# Fitting a nanobody to an arginine-rich face of a BON domain

Arginine and lysine make awkward binding partners: their charged tips need water or a polar neighbor, while their long stems are greasy. This site on a bacterial BON domain-containing protein mixes these residues with exposed hydrocarbon side chains and backbone, all of which a nanobody has to accommodate.

Target sequence: MAADVEVRRMVLREIGKRHIDTSRLDVQVFHGVVYLRGTVSGMRGHDVDLKAEMEIIRRVLRQRPGVRDVVIDLIFR

Starting nanobody: QLQLVESGGGLVQPGGSLRLSCEASGFTVRDSEMFWYRQAPGKQRELVAFISDIGEINYADSVKGRFTISRDNAKNTVYLQMNSLRPEDTAIYYCVTWGDVGPSAAQYWGKGTPVTVSS

All structures and binding outcomes here are predictions, with no affinity measurements behind them. Numbering runs sequentially along each chain, rather than by an antibody scheme. Each variant is built on and compared with the current lead, initially the starting nanobody.

## The target's helix and neighboring strand

W98->H, in the nanobody's third binding loop (CDR3), is expected to hurt. The tryptophan lies against target L12 on the helix and L25 and V27 on the strand. With histidine, the complex cannot be modelled confidently. A smaller, more polar ring probably covers this hydrophobic patch poorly.

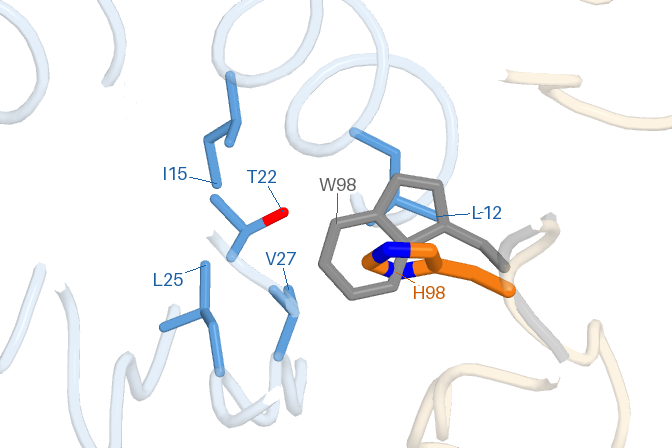
W98->H near target L12, I15, T22, L25 and V27, with the old side chain gray, the new one orange and target residues blue. In every panel, a dashed line is a polar contact in that particular model; the text counts only contacts that most of the models share.

In CDR2, F50->L is also predicted to hurt. F50 rests on target G16, where the lack of a side chain exposes the helix backbone. The leucine variant has no reliable placement, but a flat ring plausibly fits that surface better than a branched chain.

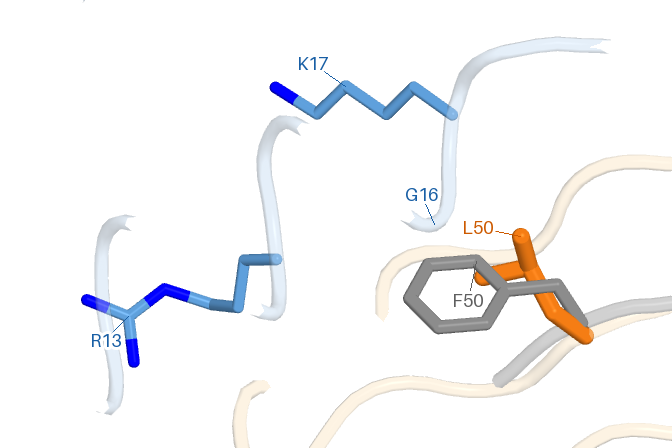
F50->L overlaid on the lead's pose, with target R13, G16 and K17.

The prediction for D53->W, in the same loop, is that it hurts. Aspartate forms a salt bridge with target R13, which neutral tryptophan cannot do. Where the bulky ring would go is uncertain.

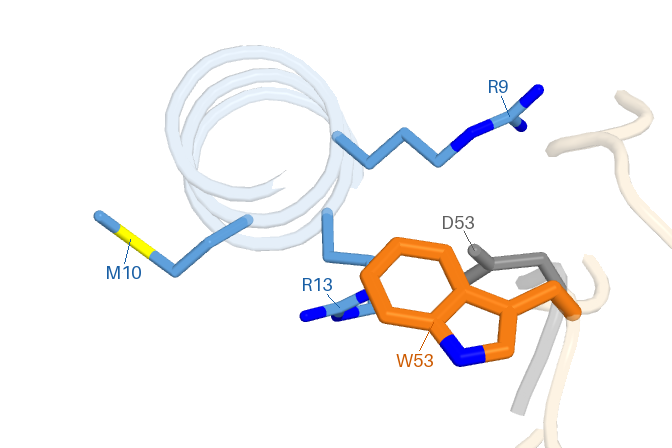
D53->W superimposed on the lead's pose, near target R9, M10 and R13.

Together, S52->N/W98->S are expected to hurt. Binder S52 touches target R13, while W98 covers the hydrophobic patch, and no convincing complex emerges once both are replaced. Losing the large ring is a plausible cause, although the two effects cannot be separated.

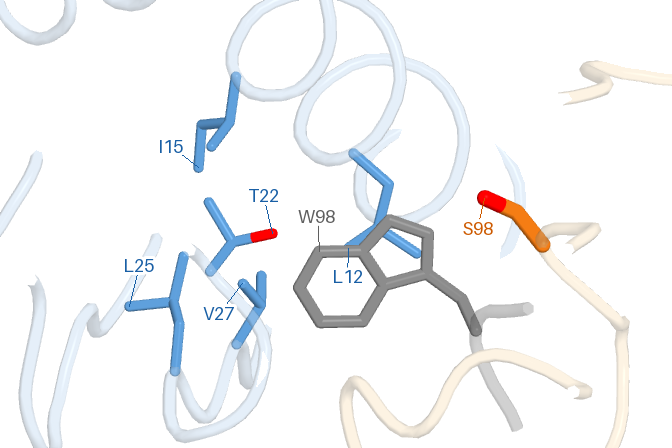
W98->S among target L12, I15, T22, L25 and V27.

N58->Y, in CDR2, is likely to hurt as well. The asparagine hydrogen-bonds to the backbone of target K17. Tyrosine may be too long to reproduce that bond, though the variant's binding geometry is unresolved.

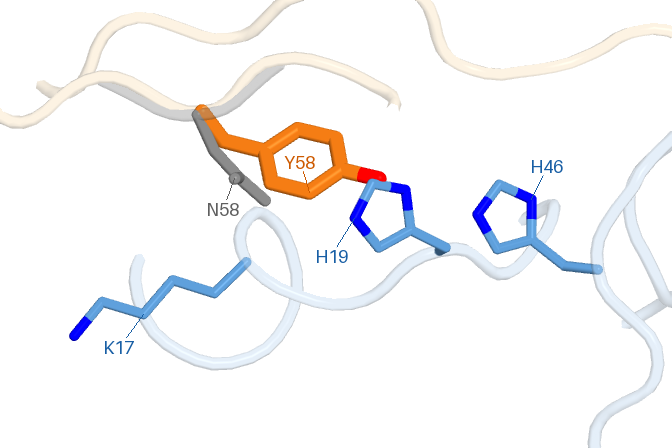
N58->Y laid onto the lead's pose, beside target K17, H19 and H46.

Back at position 53, D53->Y is expected to hurt. The salt bridge to target R13 again loses its acid, and no dependable pose results. Tyrosine can hydrogen-bond, so the two aromatic substitutions suggest a need for negative charge, small size or both.

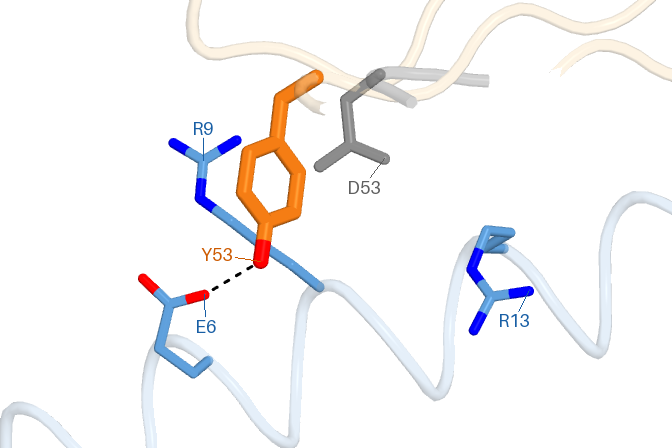
D53->Y with target E6, R9 and R13.

W98->Y keeps an aromatic ring and is predicted to hurt. Tryptophan's packing against target L12, L25 and V27 gives way to an uncertain arrangement. Alongside histidine, this suggests that aromatic character is insufficient without the breadth of tryptophan's fused rings.

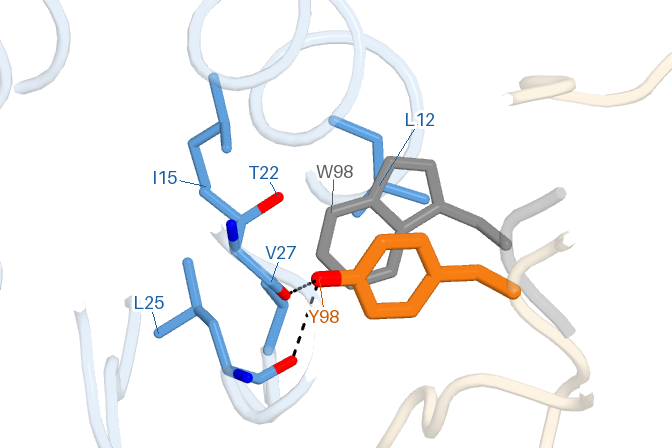
W98->Y beside target L12, I15, T22, L25 and V27.

## The helix's far end and the polar rim

Making F35->L in CDR1 is expected to hurt. Like binder F50, F35 lies over target G16, and leucine again leaves the nanobody without a trustworthy placement. Both positions seem to need phenylalanine's reach or flatness to meet the helix.

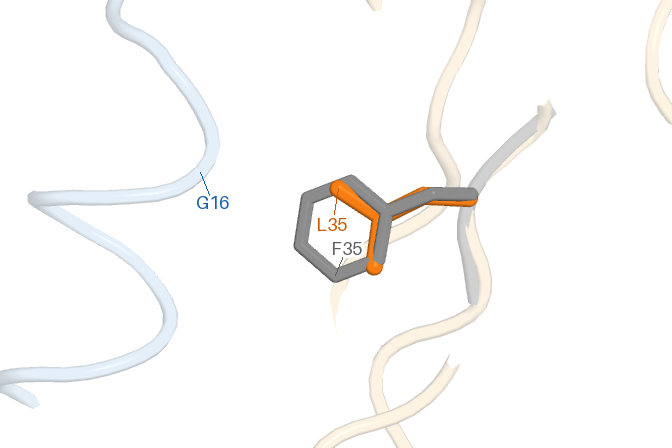
F35->L overlaid on the lead's pose at target G16.

With N58->P, the forecast is that the substitution hurts. Proline has no polar side chain to take over the hydrogen bond to target K17's backbone, and it may distort the nanobody's own backbone. The modelled complex is too uncertain to distinguish these explanations.

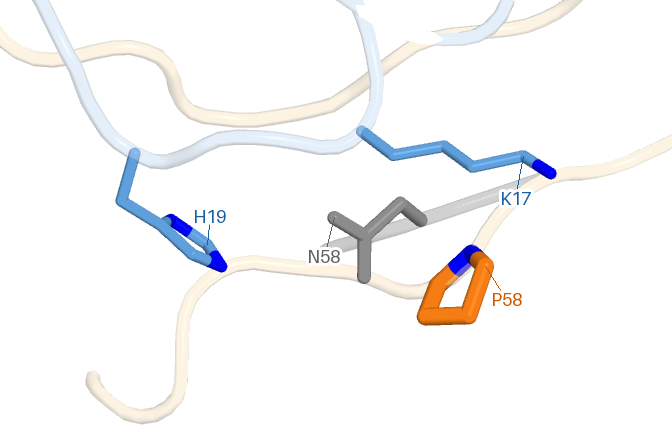
N58->P placed on the lead's pose, with target K17 and H19.

Reversing a CDR2 charge with E56->R is predicted to hurt. Glutamate makes a salt bridge with target K17. The arginine variant finds no clear binding position, plausibly because attraction has become repulsion on an already positive surface.

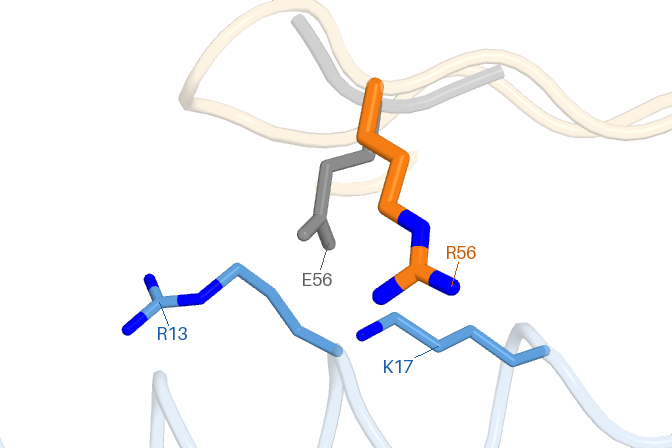
E56->R superimposed on the lead's pose, near target R13 and K17.

S104->D, in CDR3, is expected to hurt. Serine hydrogen-bonds to target D26 and leans on target Q28. The new contacts are unresolved, but aspartate in the same place would face another acid. Even a largely positive site has spots that seem unsuited to negative charge.

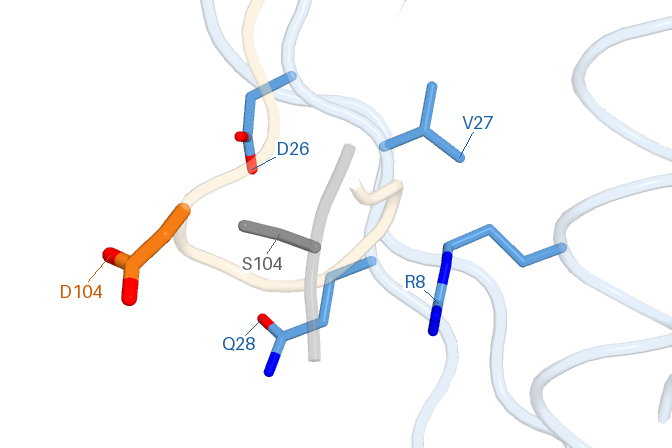
S104->D laid onto the lead's pose, with target R8, D26, V27 and Q28.

The pair E56->S/A106->E hurts, according to the prediction. It removes the acid paired with target K17 and adds one in CDR3, where alanine only grazes target L25 and D26. Without a credible pose, either the lost salt bridge or repulsion from target D26 could be responsible.

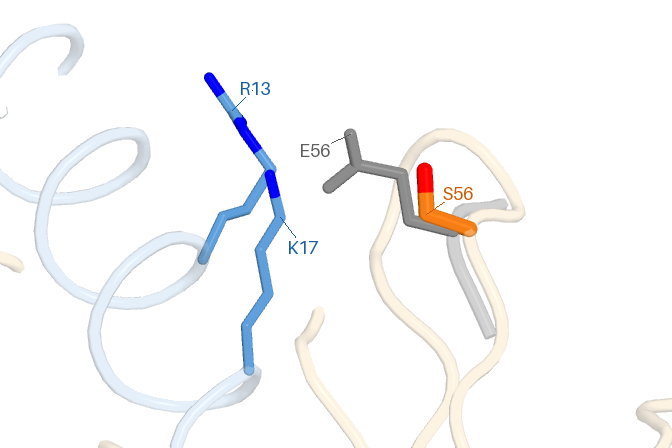
E56->S overlaid on the lead's pose, beside target R13 and K17.

On its own, E56->L is expected to hurt too. Leucine could in principle lie along the stem of target K17, but it cannot replace the salt bridge, and the binding mode is left in doubt. Every replacement tried at binder position 56 is consistent with a preference for an acid.

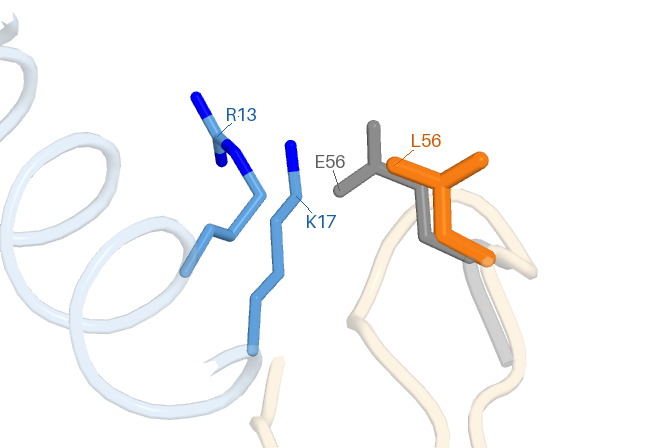
E56->L placed on the lead's pose, with target R13 and K17.

## Around target L12 and its flanking arginines

E33->I/A106->S is expected to help greatly, and this variant becomes the current lead. In CDR1, isoleucine packs against target L12 and R13, as glutamate did. Binder S106, like the alanine before it, merely brushes target L25 and D26. Elsewhere, binder Q44 and W98 gain hydrogen bonds to the backbones of target G42 and L12, respectively, and binder F50 now reaches target K17.

Glutamate beside an arginine looks attractive, but binder E33 makes no salt bridge in the starting model. Isoleucine probably suits the leucine and the arginine's stem while avoiding the cost of stripping water from a charge. Still, neither substitution is tested alone, so the gain belongs to the pair, and both carry forward.

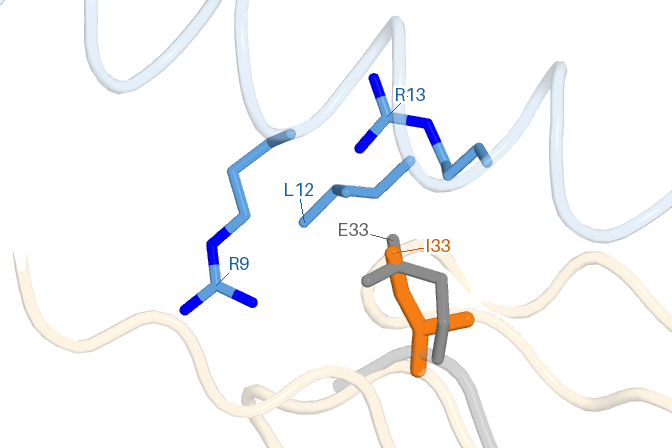
E33->I with target R9, L12 and R13.

Against this lead, I33->L/A105->S is predicted to hurt. Leucine keeps the contacts with target L12 and R13. In CDR3, A105 packs against target L12 and pairs backbone to backbone with target V27. Serine still hydrogen-bonds to that backbone and adds a bond to target D26, but gives up the packing.

Nearby, binder W98 gains contact with target T22 yet loses its bond to the target L12 backbone, and binder Q107 loses its bond to the target S23 backbone. Either substitution could be shifting the fit enough to outweigh the added contacts.

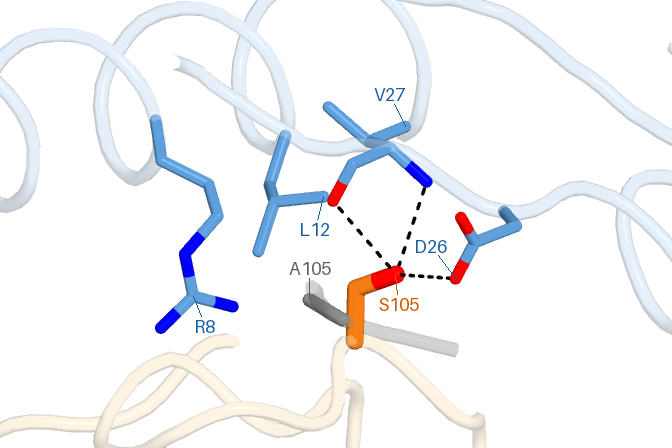
A105->S among target R8, L12, D26 and V27.

Within CDR3, D100->T/A105->M is expected to hurt. In the current lead, D100 packs against target R8 and L12 and forms salt bridges with target R8 and R9, whereas threonine makes no lasting contact. Methionine keeps the backbone bond to target V27 and extends its packing from target L12 to R8 and V27, while binder W98 again loses its bond to the target L12 backbone. The missing charge may outweigh the extra packing, though methionine's bulk could also contribute.

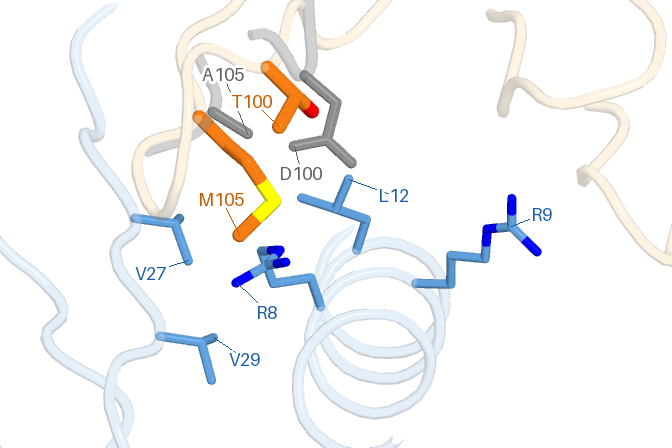
D100->T/A105->M near target R8, R9, L12, V27 and V29.

Lengthening the acid with D100->E is expected to help, and the variant takes over as the current lead. Glutamate retains the salt bridges to target R8 and R9 and the contact with target L12, while its other packing moves from target R8 to R9. The backbone of binder G102 also picks up a hydrogen bond to target R8. The extra methylene may let the acid reach the arginines with the loop more comfortably seated.

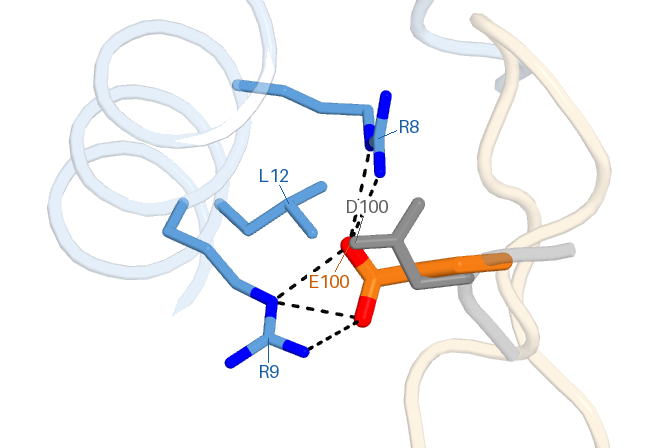
D100->E beside target R8, R9 and L12.

## The whole interface

The best design overall carries E33->I/D100->E/A106->S. It is predicted to bind far better than the starting nanobody, with moderate confidence in the modelled interface.

Final sequence: QLQLVESGGGLVQPGGSLRLSCEASGFTVRDSIMFWYRQAPGKQRELVAFISDIGEINYADSVKGRFTISRDNAKNTVYLQMNSLRPEDTAIYYCVTWGEVGPSASQYWGKGTPVTVSS

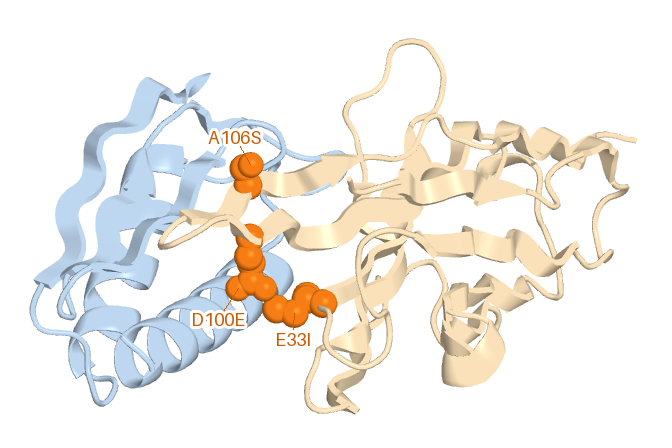
The final complex, with the target pale blue, the nanobody pale orange and the side chains from E33->I/D100->E/A106->S as orange spheres.

The predictions favor a hydrophobic center around target L12, built from isoleucine at binder position 33, tryptophan at 98 and alanine at 105, whose backbone pairs with target V27. Phenylalanines at binder positions 35 and 50 cover target G16. The evidence at 33 and 105 comes only from paired substitutions, as does that for serine at 106.

Around this center, they favor acids that can reach a positive partner: binder D53 for target R9 and R13, binder E56 for target K17, and the longer acid, glutamate, at binder position 100 for target R8 and R9. Binder Q107 and framework residues including Y37, Q44, R45 and L47 engage the target's loops, though none is varied here.

The predictions argue against shrinking the aromatic rings, removing or reversing the salt-bridging charges, and putting an acid beside target D26. They also favor keeping binder N58 and S104 small and polar, although their initial contacts do not persist in the final model. Overall, this target appears to want negative charge where its basic tips are within reach, and well-fitted hydrophobic side chains across the surface between them.